# A nanobody on the helices of acyl carrier protein

The starting design is a nanobody set against a mostly helical face of acyl carrier protein from Pseudomonadota.

Target: MSTTETLVRDFIATTFPSEDGSDHPADASLLEGGVIDSIGVLTLVTWIEEAFGFTVEDEDVLPENLDSIASIVAYIDRKQYEAGQAA

Starting nanobody: QVKLQQSGGGLVQPGGSLRLSCAASESVSSFNPMGWYRQAPGNQRELVATILRGGNIYYADSVKGRFTISRDNAKNTVYLQMNNLEPGDTAVYYCNLERYTEDGDVEDYWGQGTQVTVSS

Predicted starting complex, target first:
């Protein structure tokens, strides 16, 4: 498990605790699973920007980027790779 | 081939301090994130501290205020200063350096581990 996935999982568990405290499958939908709602997406985006030091553009706020742990990690990894290339 | 060499660690009494070092065979500026994990017997390996792009730093709640992560790019080394050590800090500590790839994967590299034992 990468450091990014560890941080994302810690954030989800702390911010959106489940009834029984169980871990979420990486590919499970957070919205359909009721783990997060539309306000929770804004909280997630704010945390991503603060923790990883990049701006989440409005056009990136999409389910394919943000609706599962796996998607969130992949999105962050891609943005971090792109930032390393620009520098 | 990236190689990580850890040093530091050992036996210390509660309240004592240790400084762990992790020297890389390449520039540490090419890695993001970079940090320290620990594993006590019978437990899963846990993230202790990490440095992210832009210098943002994460600490596990159990070590905040006591541990400080830093890096020295000229020496290609990452450090963990551990103050006010407690028996619960007893574990093998591993440095971990990661690098994002174009394919969206993460290459990761691990040090050999160093034992920290806090015992009266």
């Amino acid at each position: 498990m990468s450091t990014t996935e560890t941080l994302v999982r810690d954030f989800i568990a702390t911010t959106f605790p489940s009834e029984d405290g169980s871990d979420h499958p990486a590919d499970a939908s957070l919205l359909e699973g009721g783990v997060i709602d539309s306000i929770g997406v804004l909280t997630l985006v704010t945390w991503i920007e603060e923790a990883f030091g990049f701006t989440v553009e409005d056009e990136d706020v999409l389910p394919e980027n943000l609706d599962s742990i796996a998607s969130i990690v992949a999105y962050i990894d891609r943005k971090q790779y792109e930032a390393g290339q620009a520098a | 081939q990236v190689k990580l060499q850890q040093s530091g660690g050992g036996l210390v009494q509660p309240g004592g301090s240790l400084r762990l070092s992790c020297a890389a065979s390449e520039s540490v500026s090419s890695f993001n994130p970079m940090g320290w994990y620990r594993q006590a017997p019978g437990n899963q390996r846990e993230l202790v501290a990490t440095i992210l792009r832009g210098g943002n730093i994460y600490y596990a709640d159990s070590v905040k205020g006591r541990f400080t992560i830093s890096r020295d790019n000229a020496k290609n080394t990452v450090y963990l200063q551990m103050n006010n050590l407690e028996p619960g800090d007893t574990a093998v500590y591993y440095c971990n350096l990661e690098r994002y790839t174009e394919d969206g994967d993460v290459e990761d590299y691990w040090g050999q581990g160093t034992q920290v034992t806090v015992s009266s």

Residues are numbered sequentially along each chain, without an antibody numbering scheme. Binder P33, Y37, T50 and E98 surround target T3, while binder L47, L52 and Y58 cover target L7. CDR2 also reaches target E50 to F52, and CDR3 lies along target D77 to Y81.

Every structure and outcome here is a model's prediction, not a laboratory measurement. All substitutions are in the binder, and each variant is made from the working design, the best so far.

## The CDR2 and CDR3 contacts

The first variant changes N to T at position 56, E to V at 102 and G to Y at 104. N56 hydrogen-bonds to the backbone of target E50 and A51, E102 rests on target Y81, and G104 grazes target D77. Per the model, binding drops sharply, with no reliable pose. Threonine may be too short for those backbone bonds.

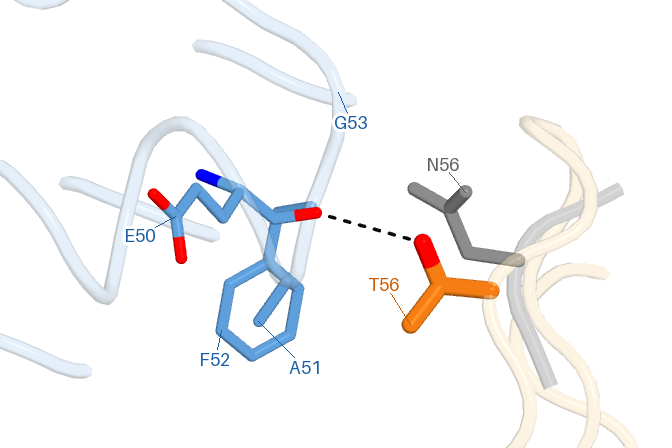
N to T at position 56 near target E50 to G53, with the old side chain gray, the new orange and target residues blue. Here and below, any dashes link polar atoms that lie close in one sampled model; the description keeps to bonds found in a majority of the models.

Next come R to I at position 53 and E to R at 102, replacing a hydrogen bond to target Q80 and the contact with target Y81. Predicted affinity decreases greatly, and the model cannot place the binder confidently. Either the branched isoleucine or the charge reversal could be responsible.

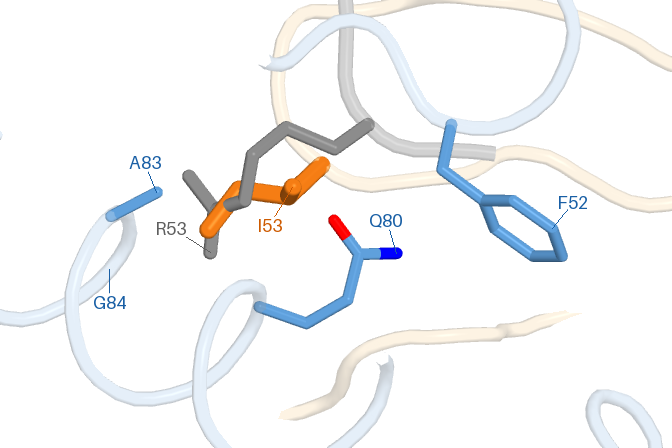
R to I at position 53, near target F52, Q80, A83 and G84.

R to T at position 53 is paired with E to I at 98, where glutamate hydrogen-bonds to target T3 and its backbone. The modelled effect on binding is strongly negative, and the pose is uncertain. Isoleucine's side chain cannot make those bonds, a likely cost.

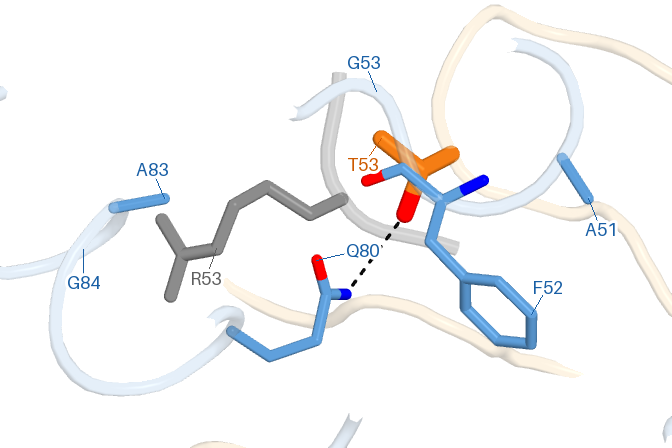
R to T at position 53, near target F52 and Q80.

Y to L at position 58 and Y to T at 100 replace two aromatics. Y58 covers target L7, while Y100 hydrogen-bonds to target T4 and lies against D77, Q80 and Y81. Predicted binding moves downward, without a dependable pose. Smaller side chains probably cover these surfaces less well.

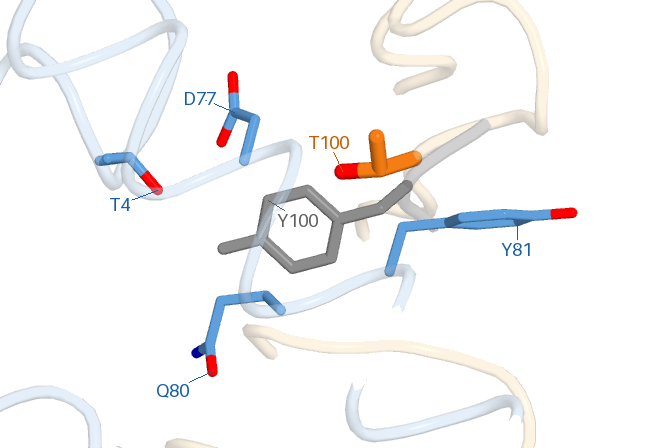
Y to T at position 100, near target T4, D77, Q80 and Y81.

Another variant changes T to G at position 101, E to D at 102 and V to T at 106. T101 brushes target Y81, E102 rests on it, and V106 skims target D77. Computed affinity decreases and no clear pose emerges. Glycine may loosen CDR3, though the contacts do not settle this.

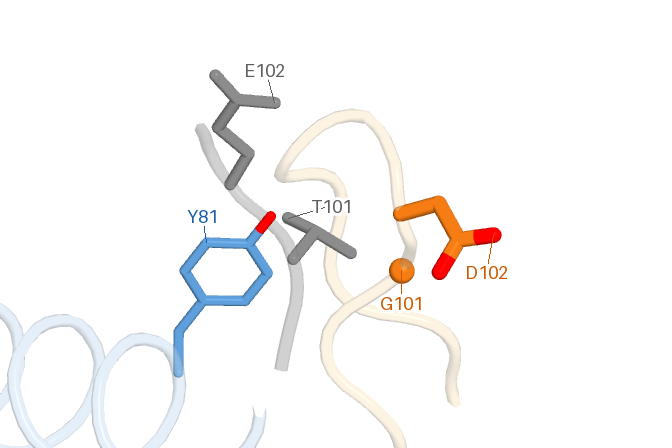
E to D at position 102 and T to G at 101, laid onto the earlier pose near target Y81.

## Around the CDR2 turn

L to I at position 52 comes with R to G at 53. L52 sits on target L7 and F52, and R53 bonds to target Q80. The predicted effect on binding is positive, and this becomes the working design. I52 keeps leucine's contacts, while G53 only grazes target F52 and Q80. Binder Y58 and N96 gain hydrogen bonds to target D10 and T3, respectively. Glycine may let the loop settle, though neither substitution is tested alone.

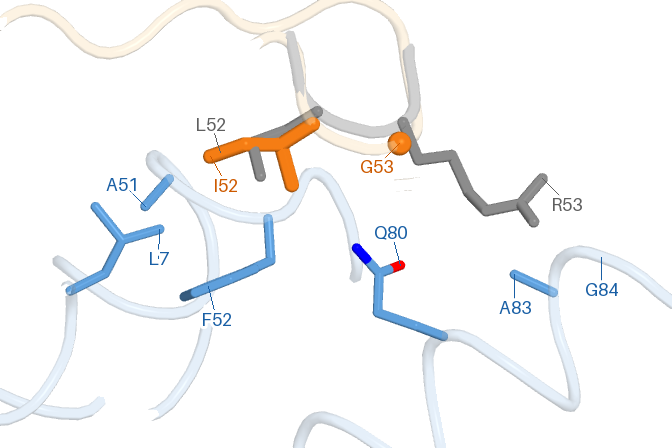
L to I at position 52 and R to G at 53, near target L7, F52 and Q80.

G to T at position 54 and D to R at 103 alter residues with no lasting target contact. Per the model, binding moves upward, and both are carried forward. Neither new residue makes steady contact either, so contacts do not explain the gain. Added positive charge might suit this acidic target.

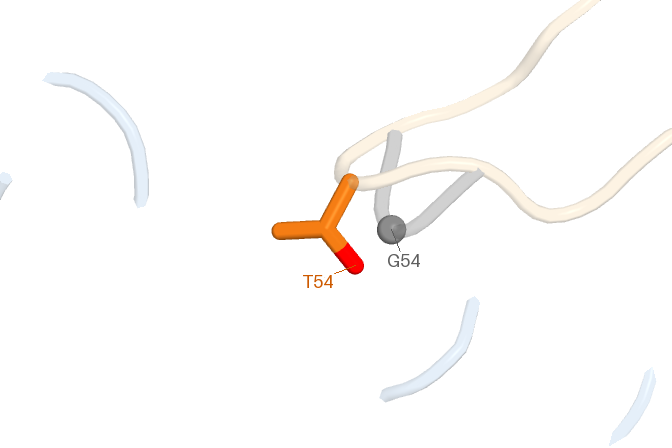
G to T at position 54, with no target residue close enough to draw.

G to I at position 53 accompanies D to E at 105. The glycine lightly touches target Q80, and the aspartate has no steady partner. Predicted affinity decreases steeply, with no trustworthy pose. This again suggests that branched side chains fit poorly at 53.

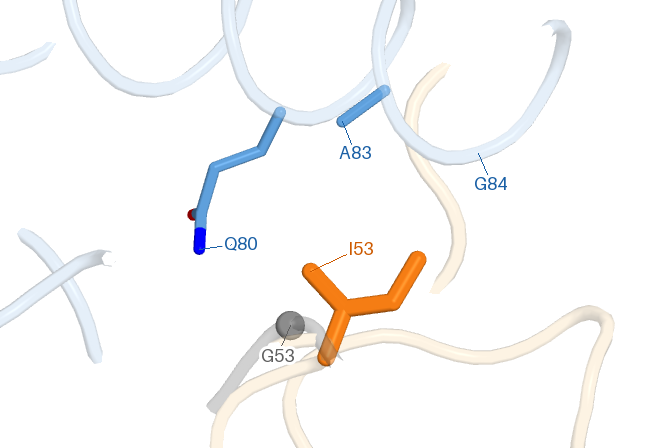
G to I at position 53, near target Q80, A83 and G84.

The next variant changes N to S at position 32, N to E at 56 and V to L at 106. N32 hydrogen-bonds to target Q80, N56 bonds to target E50's backbone, and V106 skims target D77. The computed effect on binding is strongly negative, leaving the pose unresolved. Glutamate cannot donate a hydrogen bond as asparagine does, and target E50 may repel it.

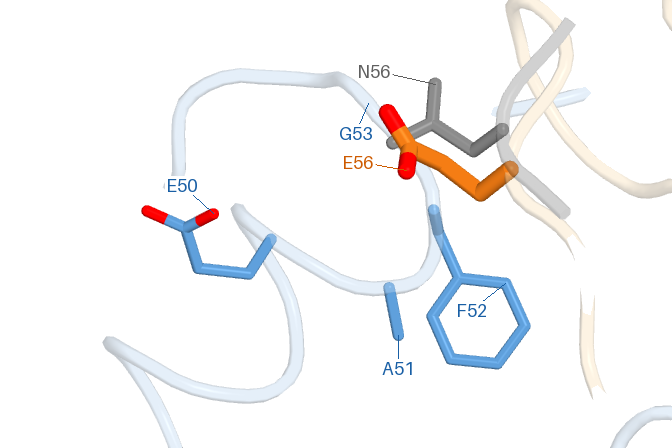
N to E at position 56, near target E50 to G53.

## The surface around target T3, L7 and F52

M to A at position 34, I to Y at 52 and T to I at 101 arrive together. M34 has no steady contact, I52 sits on target L7 and F52, and T101 brushes target Y81. Per the model, binding moves sharply upward, and all three enter the working design.

Y52 keeps both contacts, reaches target Q80 and hydrogen-bonds to target T4. Binder T54 now bonds to target F52's backbone and touches target G53, and binder N56 leans on target F52. Binder Y100 gives up target T4 and Q80, and E98 loses its packing against target T3. With A34 and I101 making no steady contact, tyrosine's ring and hydroxyl are the likeliest cause, though unproven.

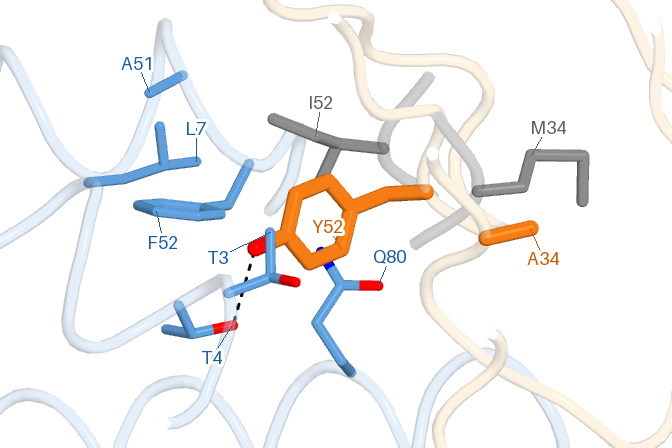
I to Y at position 52 and M to A at 34, with target T4, L7, F52 and Q80.

G to F at position 53 joins E to D at 98. G53 grazes target Q80, while E98 touches target S2 and bonds to both T3 and its backbone. Predicted affinity decreases greatly. F53 meets target G84, and binder T54 and V106 add packing, but D98 keeps only the backbone bond. Aspartate's shorter reach probably outweighs those additions, or the ring may strain CDR2.

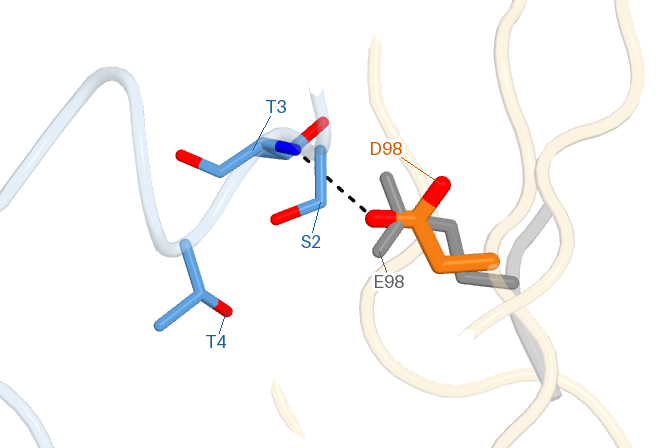
E to D at position 98, near target S2, T3 and T4.

Next are P to F at position 33, which rests on target T3, and Y to N at 52, which spans target T4, L7, F52 and Q80. The modelled effect on binding is strongly negative. F33 spreads onto target L7 and F52, N52 bonds to the backbone of target A51 and F52, and binder Y100 regains target T4. However, binder L47 loses target T3 and L7, and T54 loses its backbone bond, suggesting a poorer overall fit.

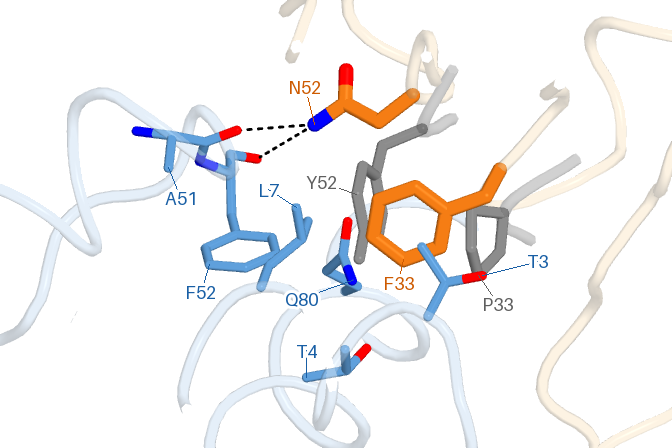
Y to N at position 52 and P to F at 33, near target T3, L7 and F52.

Another variant changes Y to L at position 52, Y to T at 58 and R to K at 103. Both tyrosines cover target L7, and R103 now touches target A74. Predicted binding falls steeply, with no convincing pose. Removing both rings probably exposes too much nonpolar surface.

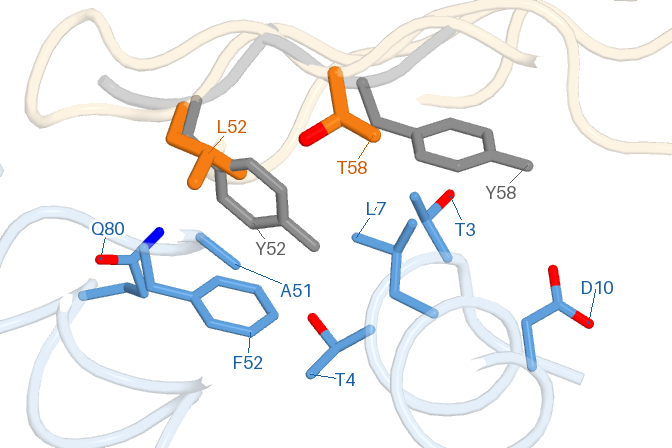
Y to L at position 52 and Y to T at 58, near target L7, D10 and F52.

Y to I at position 52 comes with E to R at 102 and V to T at 106. Beside Y52's broad contacts, E102 now has no steady partner and V106 skims target D77. Computed affinity decreases markedly. I52 holds only target L7 and F52, and binder T54 and N56 lose their contacts around target F52 and G53. Contacts at 102 and 106 are unchanged, pointing toward the missing tyrosine.

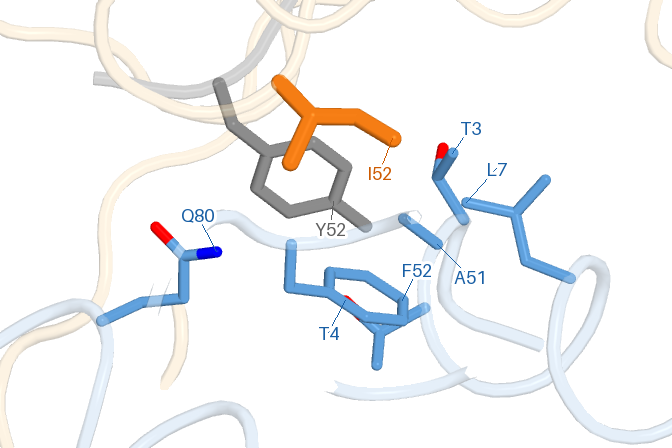
Y to I at position 52, near target T4, L7, F52 and Q80.

P to A at position 33 and Y to T at 52 shrink the residues over target T3 and L7, respectively. The predicted effect on binding is strongly negative, and the binder's placement is uncertain. The smaller pair may leave a gap.

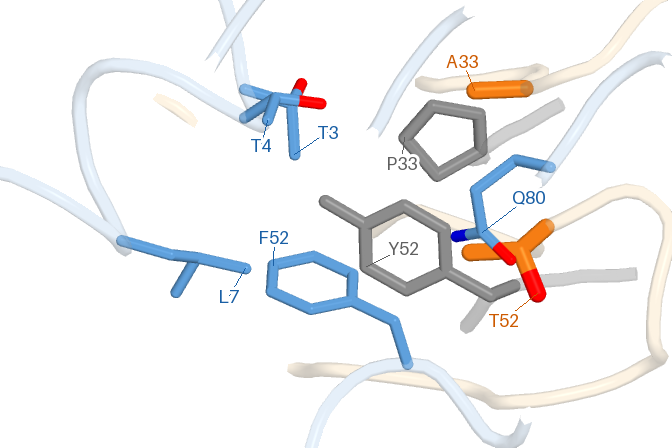
Y to T at position 52 and P to A at 33, near target T3, L7 and F52.

## Across to the target's C-terminal helix

This variant changes T to N at position 50, Y to W at 52 and Y to H at 100. T50 rests on target T3, Y52 bonds to target T4, and Y100 lies along target D77, R78 and Y81. Per the model, binding moves far downward. W52 packs widely but lacks that hydrogen bond, N50 only grazes target T3 and L7, H100 keeps just target D77, and R103 leaves target A74. Extra bulk apparently cannot offset these losses.

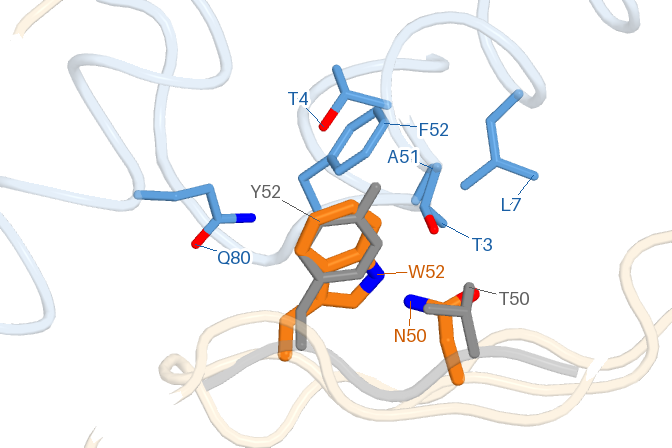
Y to W at position 52 and T to N at 50, near target T3, T4, L7 and F52.

Y to V at position 58, Y to F at 100 and R to T at 103 alter residues touching target L7, D77 to Y81, and A74, respectively. Predicted affinity decreases greatly. V58 and F100 keep the same partners, while T103 merely brushes target A74 and R78. Such modest contact changes explain little, though lost positive charge could contribute.

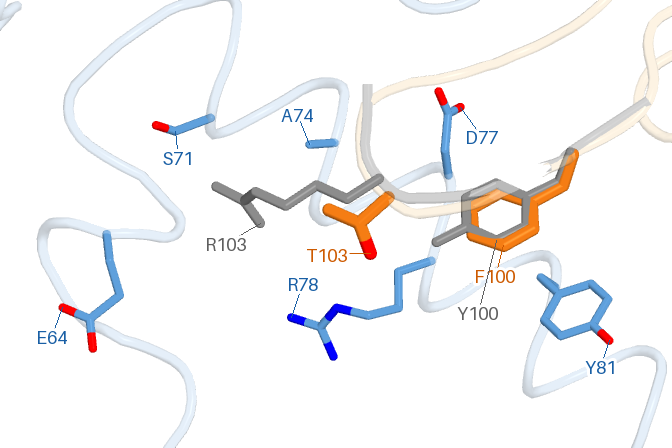
Y to F at position 100 and R to T at 103, near target A74, D77, R78 and Y81.

T to D at position 50 and Y to H at 58 replace contacts with target T3 and L7. The modelled effect on binding is strongly negative, with no reliable pose. Burying a charge and making the cover over target L7 more polar could both be costly.

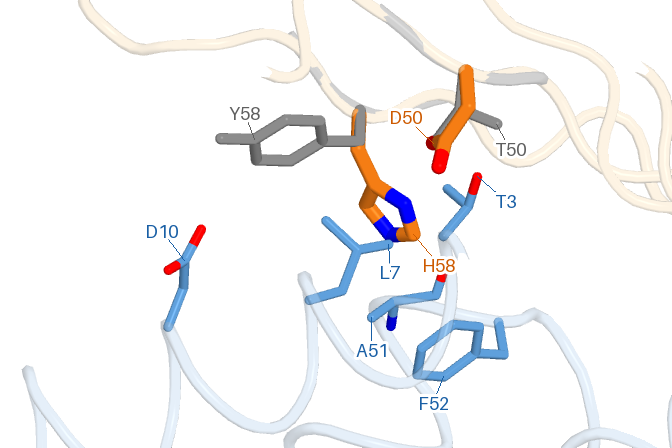
Y to H at position 58 and T to D at 50, laid onto the earlier pose near target T3, L7 and D10.

## What this target wants

The best design carries A34, Y52, G53, T54, I101 and R103. It is predicted to bind far better than the start, with a confidently modelled interface.

Final nanobody: QVKLQQSGGGLVQPGGSLRLSCAASESVSSFNPAGWYRQAPGNQRELVATIYGTGNIYYADSVKGRFTISRDNAKNTVYLQMNNLEPGDTAVYYCNLERYIERGDVEDYWGQGTQVTVSS

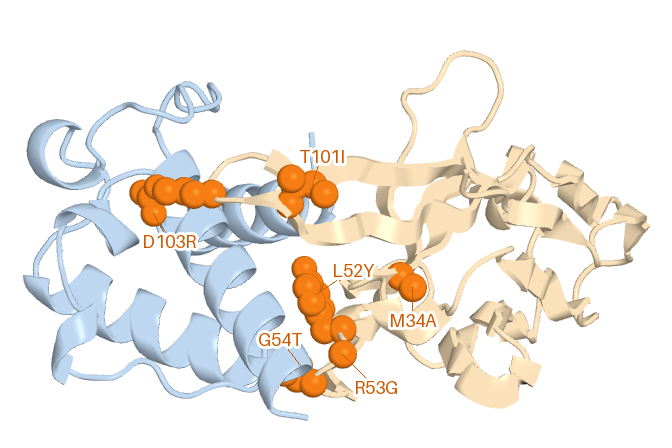
The final complex, with target pale blue, binder pale orange and changed side chains as orange spheres.

The predictions favor tyrosine at binder position 52, covering target L7 and F52 while hydrogen-bonding to T4. Target T3 is best enclosed by binder P33, L47 and T50, with hydrogen bonds from Y37, N96 and the long E98 side chain. Glycine is favored at 53, with T54 and N56 bonding to the target backbone and N32 to target Q80. Binder Y58 covers target L7, while Y100 and R103 hold the C-terminal helix.

The predictions disfavor replacing these tyrosines, putting branched or aromatic residues at 53, shortening E98, or adding acidic residues at 50 or 56. Since every variant combines substitutions, each single-position preference remains an inference.